# Designing an antibody against L-rhamnose mutarotase

The target is L-rhamnose mutarotase from Enterococcus faecalis: MIKKAFCMQVYPDQHAEYQRRHEKLWPEMRQMLKEHGAIKYQIFLNPETSTLFGYLEIEDEARWEQIALTPINQKWWNYMEDIMETNPDCSPMTAELKKVFEL

The starting antibody Fv, with each chain numbered sequentially, is: VH: QVQLVQSGAEVKKPGSSVKVSCKASGYSLTNLRISWVRQAPGQGLEYLGIISFRTGRSNYNEKFKGRVTITADKSTSTAYMELSSLRSEDTAVYYCARGGPDDDGEDGVFDVWGQGTMVTVSS VL: DVVMTQSPLSLPVTLGQPASISCRSSQSVSGVFSSLSLYWFQQRPGQSPRRLIYKISIRASGVPDRFSGSGSGTDFTLKISRVEAEDVGVYYCMQIGHKTATFGQGTKLEIK

Predicted complex (target, then binder):
């Protein structure tokens, strides 16, 4: 099991829309994430800074890396581009966080 | 299929500005994104920035932030790149390219390029 | 910014022989959602760049199967199994896994 922590940025006027889109996660997107090894995936918002904090547990790194090749993931990236900061390929702009403590 | 056609060559003096256009044609341009890349004579490729037609938002290479402005006009399906305070080292061919995936789930990143626009900065 | 370093910068090749181009990044091109953010372009003399390979190893439409891409992390390779006369030009790698896309310096392929 592999654990990842990271941050992203949602646009300041799009907090509620970000939450709504994830509450209504497309069934095919949900299925694709599970098929590629997602075990636990939580996203937290700091509303003061518009920073999103993600915590992700996956079964396998190589299988997880393949999500970028799926048509449903490309559609999701395209869909989300209008409310959050993205790289030129529409992937979420992420900064990976270093674990500094675990109880 | 998407095609990108750019405006013609320009000769500019140092300190002036240039505005290059990139007109997109083809099907389904709603989610079009246009990136700009330049190439000085005999040199490599350098990314300038990108614009989303859907949102009107631009992101820039920080090296050029403050001098470059990228805009889009949905009604004419045209993106624009304006570079101000021109210097001789800004002499280059300026390309536009498609910048991201479309609604069909295809990658789309830099898969279509304009023909290029030569901008010469000389006194 | 991520610096992309290509090797060699000049590549004379005998017609029909293989060619290999290396691309190294100063940082990993991997992100949480994508580790495949490495692309290859061909620019023939007097033409706009043309996408050859996207997502490390996938050939773009219309690209001959003699072209292949591979690599991971910071080290990537473009291979041409048998060079043809039409392959003359400059080859660029590009990363898009970070805020600012960056290109390698280019590798000029010539027929000896």

Every structure and outcome here is a computational prediction, and none comes from an experiment.

## The heavy-chain loops

Q: What does heavy-chain D104L, in CDR-H3, do to the starting design?

A: Predicted binding is about the same, so the starting design remains the current lead. Aspartate and leucine both only graze target Lys75, which suggests that the negative charge contributes little here.

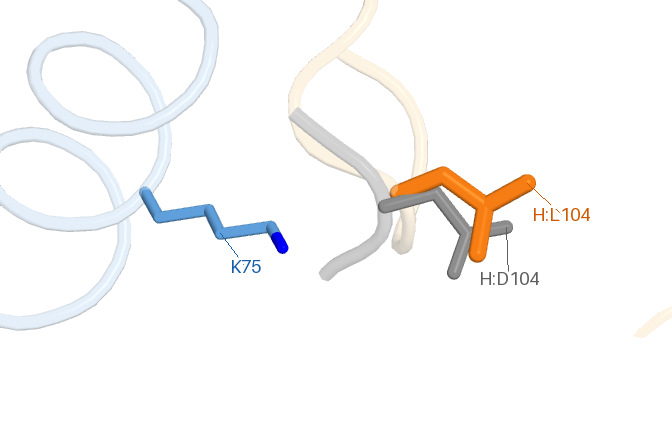
Heavy-chain D104L, with the old side chain in gray, the new one in orange and target Lys75 in blue. Here and below, any dashes link polar atoms that lie close in one sampled model; a bond that most other predictions lack is treated as absent in the text.

Q: How does heavy-chain R57Y, in CDR-H2, fare?

A: It scores below the current lead. Tyrosine rests against target Tyr11 as arginine does, so that contact does not explain the drop. Nearby, heavy-chain Ser52 loses its hydrogen bond to target Glu81, which may outweigh gains elsewhere.

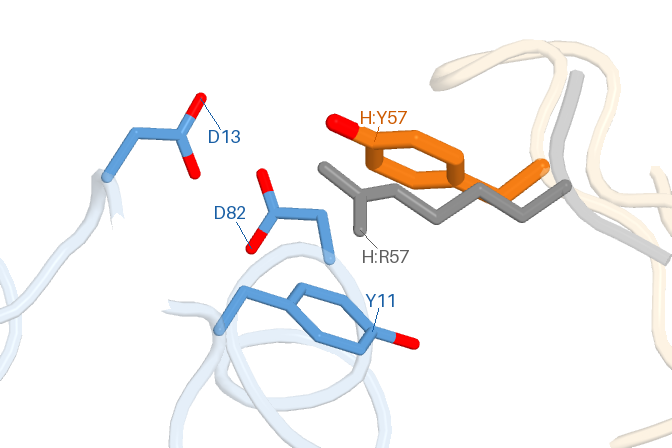
Heavy-chain R57Y with target Tyr11, Asp13 and Asp82.

Q: What about heavy-chain R33N + E106T, in CDR-H1 and CDR-H3?

A: The pair comes out slightly behind in the prediction. Heavy-chain Arg33 forms a salt bridge with target Glu81 and a hydrogen bond to target Asn78, whereas the shorter, neutral asparagine makes neither. Position 106 only brushes target Gln74 either way, though this round cannot separate the replacements.

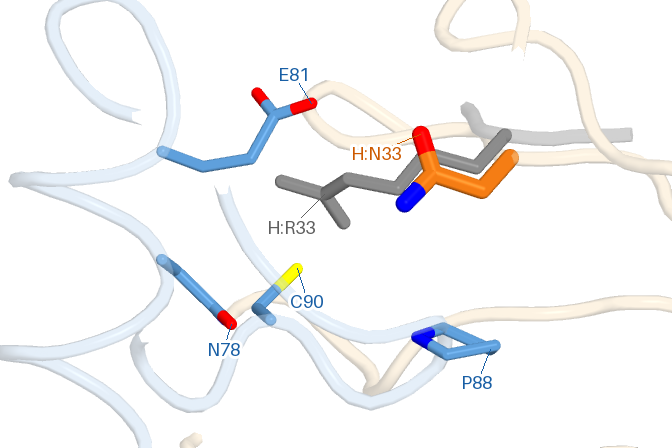
Heavy-chain R33N with target Asn78, Glu81, Pro88 and Cys90.

## The light-chain loops

Q: What happens with light-chain S34N, in CDR-L1?

A: The modelled interaction gets stronger, and this design becomes the current lead. Serine scarcely reaches target Trp77, while asparagine lies against it and hydrogen-bonds to target Asp89. The longer polar side chain appears to fill a gap.

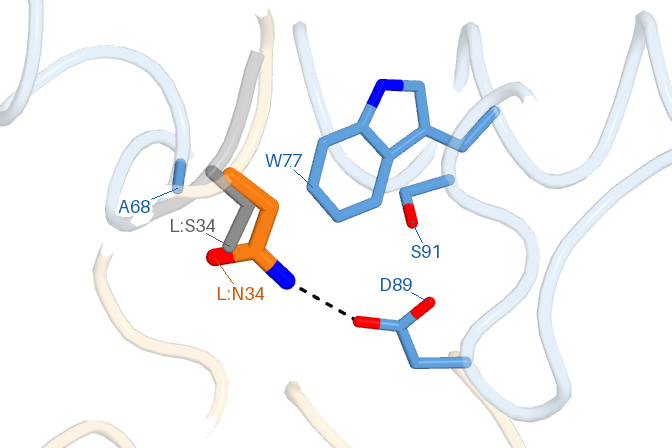
Light-chain S34N with target Ala68, Trp77, Asp89 and Ser91.

Q: Where does light-chain G31S + K55V, in CDR-L1 and CDR-L2, land?

A: Predicted binding is weaker. Position 31 stays in marginal contact with target Thr94, and valine at 55 meets target Leu69 as lysine does. Light-chain Val32 loses contact with target Thr94, but new backbone hydrogen bonds also appear, so the cause is unclear.

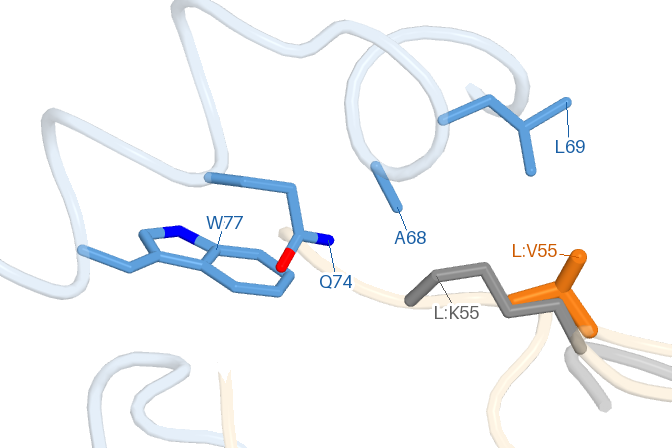
Light-chain K55V with target Ala68, Leu69, Gln74 and Trp77.

Q: What follows from light-chain L36I + I96R, in CDR-L1 and CDR-L3?

A: The design scores far below the current lead. Beforehand, light-chain Leu36 sits against target Leu69, and light-chain Ile96 against target Asp89. Afterwards the antibody cannot be placed reliably, so the new contacts are unknown. Altered branching at 36 or a bulky charge at 96 could each disturb the fit.

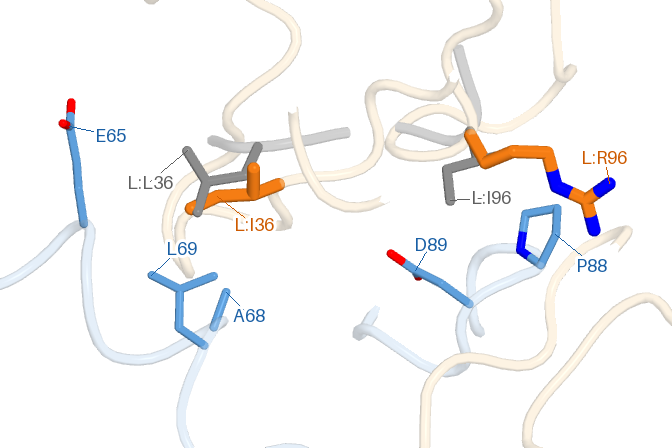
Light-chain L36I + I96R with target Glu65, Ala68, Leu69, Pro88 and Asp89.

## Around target Asn78 and Glu81

Q: What does heavy-chain R54K, in CDR-H2, change?

A: It is predicted to be harmless, but brings no gain and is not kept. Lysine retains the hydrogen bond to the backbone of target Asn78 and the contact with target Asp82. Arginine's salt bridges to target Glu81 and Asp82 disappear, so they seem dispensable.

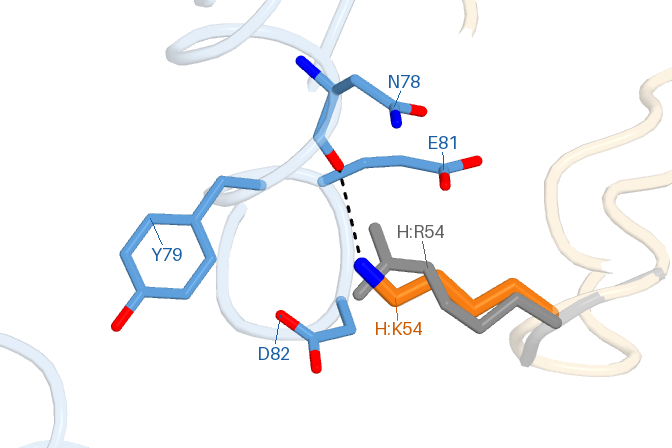
Heavy-chain R54K with target Asn78, Tyr79, Glu81 and Asp82.

Q: And heavy-chain N31I, in CDR-H1?

A: It scores level with the current lead, which stays. Asparagine leans on target Asn78, while isoleucine hardly meets it. Heavy-chain Arg33 trades its hydrogen bond to that residue for bonds to target Thr86, Asn87 and Pro88, possibly compensating.

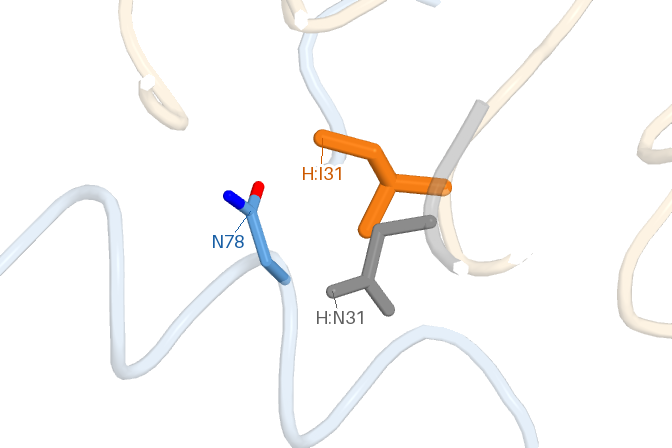
Heavy-chain N31I with target Asn78.

Q: How does heavy-chain S52H + G105Y, in CDR-H2 and CDR-H3, compare?

A: The modelled interaction gets weaker. Histidine preserves serine's hydrogen bond to target Glu81, and tyrosine settles against target Thr70, Pro71 and Gln74, where glycine offers little. However, heavy-chain Ile50 loses target Pro88, and heavy-chain Arg54 loses its bond to target Asn78. The added bulk may displace its neighbours.

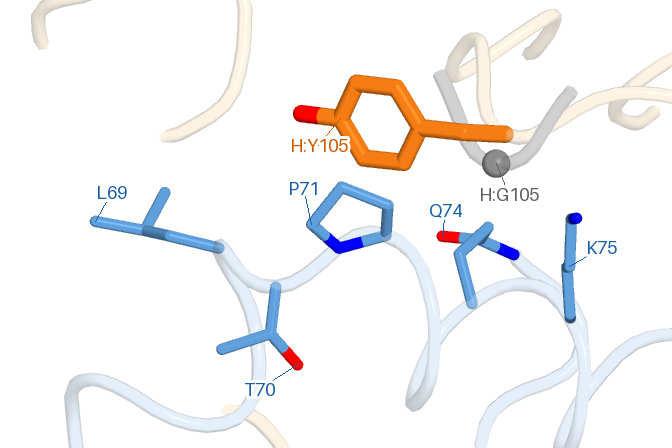
Heavy-chain G105Y with target Leu69, Thr70, Pro71, Gln74 and Lys75.

## The target's Phe6 patch and Pro88 loop

Q: What is the effect of light-chain V32I, in CDR-L1?

A: Predicted binding holds steady, and valine stays. Isoleucine keeps the contacts with target Phe6, Thr94 and Glu96 and also reaches target Lys4. The extra methyl group seems to fit, although light-chain Asn34 loses its hydrogen bond to target Asp89.

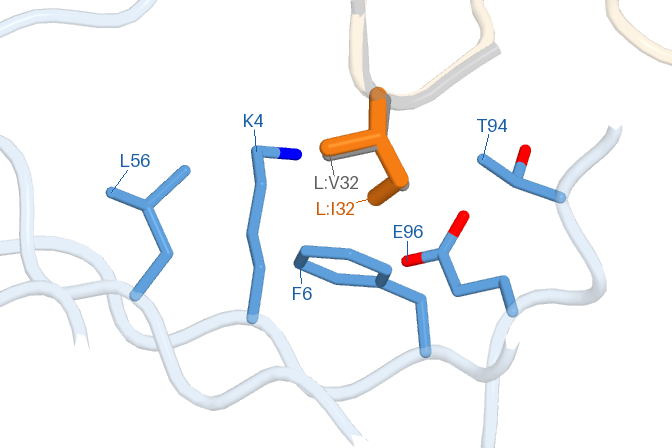
Light-chain V32I with target Lys4, Phe6, Leu56, Thr94 and Glu96.

Q: What does heavy-chain G99S do at the base of CDR-H3?

A: It comes out slightly ahead in the prediction and is carried forward. Glycine only skims target Pro88, whereas serine hydrogen-bonds to its backbone. That small polar addition plausibly explains the modest gain.

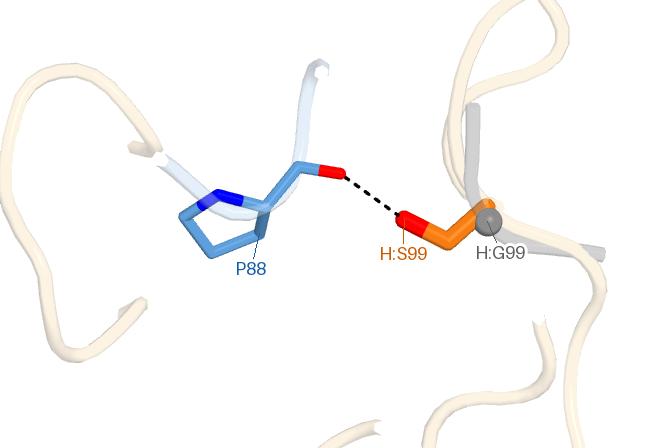
Heavy-chain G99S with target Pro88.

## The target's acidic side chains

Q: With heavy-chain Ser99 in place, how does heavy-chain R54K fare?

A: The prediction is again about even, and the current lead stands. Lysine gives up the salt bridge to target Glu81 while holding on to target Asp82 and the backbone of target Asn78.

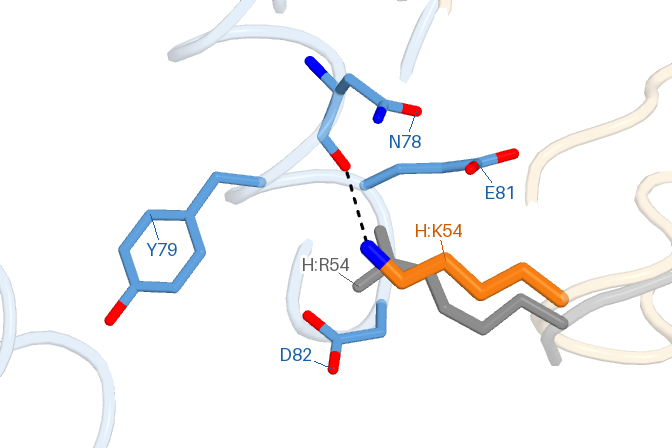
Heavy-chain R54K beside target Asn78, Tyr79, Glu81 and Asp82.

Q: What comes of heavy-chain V109N, in CDR-H3?

A: It is predicted to be harmful. Valine sits against target Asp89, which asparagine only grazes. Heavy-chain Ser99 also loses its bond to target Pro88, and heavy-chain Arg33 its links to target Asn78 and Glu81. Valine's compact nonpolar shape may help seat these loops.

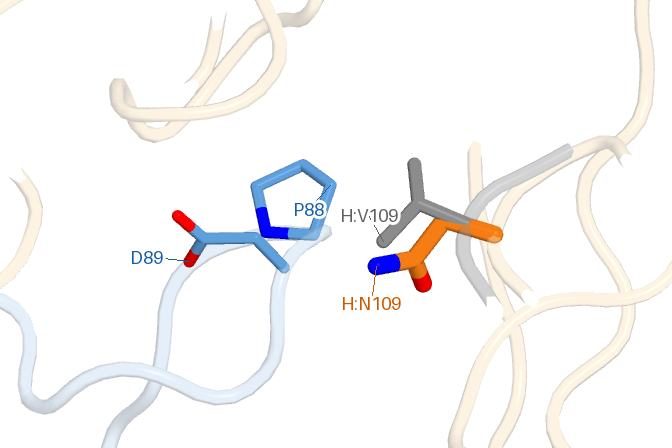
Heavy-chain V109N with target Pro88 and Asp89.

Q: What about heavy-chain R54K + light-chain S30R, the latter in CDR-L1?

A: Predicted binding is stronger, and both replacements enter the current lead. Light-chain Ser30 has no lasting contact with the target, but arginine reaches target Glu65 to form a salt bridge. Heavy-chain Lys54 bridges to target Asp82 in place of Glu81. Since R54K alone is neutral on the same background, the gain probably depends on S30R.

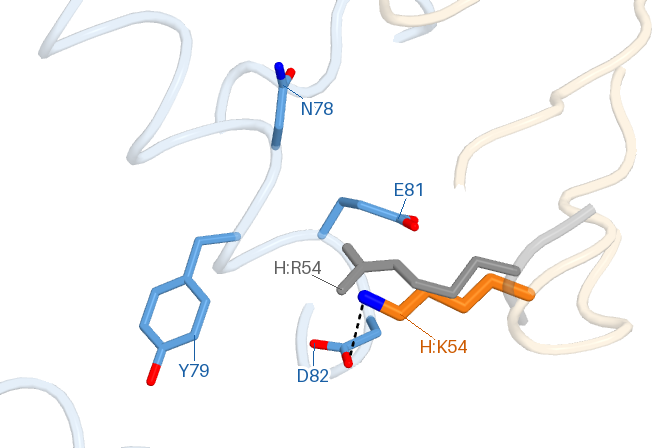
Heavy-chain R54K near target Asn78, Tyr79, Glu81 and Asp82.

## CDR-L1, CDR-H3 and their neighbours

Q: Where does heavy-chain G105T + light-chain V32G leave the design?

A: It comes out far behind in the prediction. Threonine at 105 loses glycine's backbone hydrogen bond to target Asn78. Glycine at 32 loses valine's fit against target Phe6, Thr94 and Glu96, and its backbone bond moves from target Trp64 to Thr94. Emptying a nonpolar contact is plausibly costly, but either replacement could contribute.

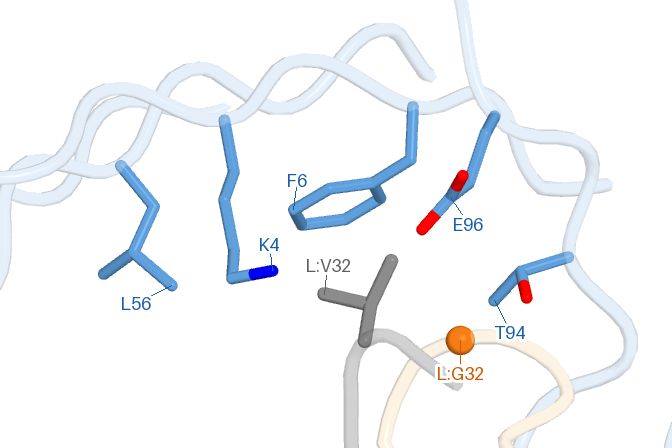
Light-chain V32G with target Lys4, Phe6, Leu56, Thr94 and Glu96.

Q: What results from heavy-chain D104E + light-chain R30K?

A: The pair scores slightly above the current lead and is kept. Glutamate at 104 just reaches target Lys75, while lysine at 30 preserves the salt bridge to target Glu65. Heavy-chain Arg33 regains links to target Asn78 and Glu81 that the previous lead lacks. That may explain the gain, though neither replacement can be credited alone.

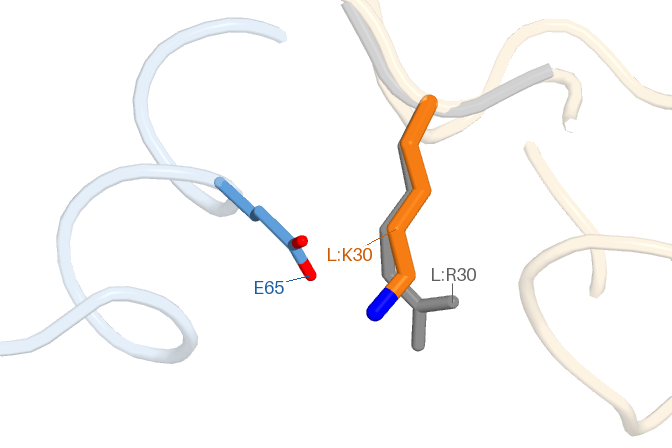
Light-chain R30K with target Glu65.

Q: How does light-chain S35A + A60D, in CDR-L1 and CDR-L2, perform?

A: The modelled interaction is essentially unchanged, and neither is adopted. Alanine at 35 touches target Glu65 as serine does, suggesting that the hydroxyl is unnecessary. Position 60 makes no stable target contact in either form.

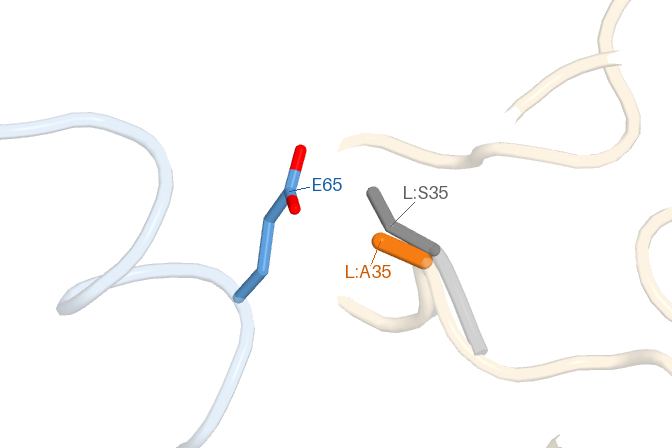
Light-chain S35A with target Glu65.

Q: What happens with heavy-chain P101Q, in CDR-H3?

A: Predicted binding is weaker. Proline nestles against target Gln74, Asn78 and Cys90. Glutamine adds a hydrogen bond to the backbone of target Gln74 but leaves Cys90, and heavy-chain Arg33 loses its hold on target Asn78 and Glu81. Proline's rigid ring may help organize this region.

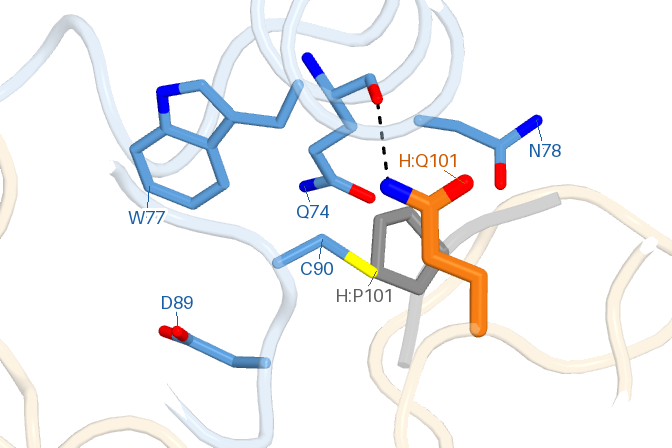
Heavy-chain P101Q with target Gln74, Trp77, Asn78, Asp89 and Cys90.

Q: And heavy-chain N31T + light-chain K30R?

A: The design scores about the same, so the current lead is retained. Threonine at 31, like asparagine, only brushes target Asn78. Arginine and lysine at 30 both bridge to target Glu65, suggesting that the charge matters more than which residue carries it.

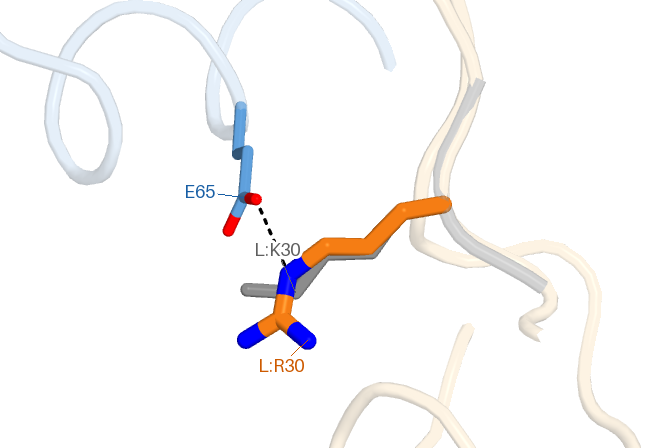
Light-chain K30R with target Glu65.

## The whole interface

The best design carries heavy-chain R54K + G99S + D104E and light-chain S30K + S34N, and its predicted binding is far stronger than that of the starting design. Its sequence is: VH: QVQLVQSGAEVKKPGSSVKVSCKASGYSLTNLRISWVRQAPGQGLEYLGIISFKTGRSNYNEKFKGRVTITADKSTSTAYMELSSLRSEDTAVYYCARSGPDDEGEDGVFDVWGQGTMVTVSS VL: DVVMTQSPLSLPVTLGQPASISCRSSQSVKGVFNSLSLYWFQQRPGQSPRRLIYKISIRASGVPDRFSGSGSGTDFTLKISRVEAEDVGVYYCMQIGHKTATFGQGTKLEIK

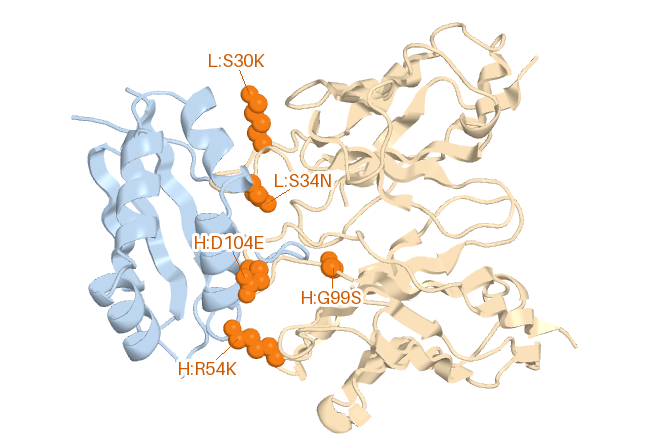
The final complex, with the target in pale blue, the antibody in pale orange and side chains that differ from the start as orange spheres.

In the confidently modelled final interface, light-chain Val32 and Phe33 cover the patch around target Phe6 and Trp64, while light-chain Leu36, Lys55 and Ile58 meet target Leu69. On this chain the predictions favor a branched nonpolar residue at 32, a positive charge at 30 facing target Glu65, and asparagine at 34, which ends up against target Trp77 and hydrogen-bonded to target Ser91.

On the heavy chain they favor arginine at 33 for target Asn78 and Glu81, arginine over tyrosine at 57, and proline at 101 and valine at 109 against target Cys90 and Asp89, respectively. Serine at 99 is mildly preferred, although its hydrogen bond does not persist in the final design. Position 54 accepts lysine or arginine, and positions 31 and 104 are tolerant.

The predictions disfavor polar amides at heavy-chain 101 and 109. With less certainty, because these replacements come in pairs, they also argue against enlarging heavy-chain Gly105, stripping the side chain from light-chain Val32, and making light-chain G31S + K55V or L36I + I96R.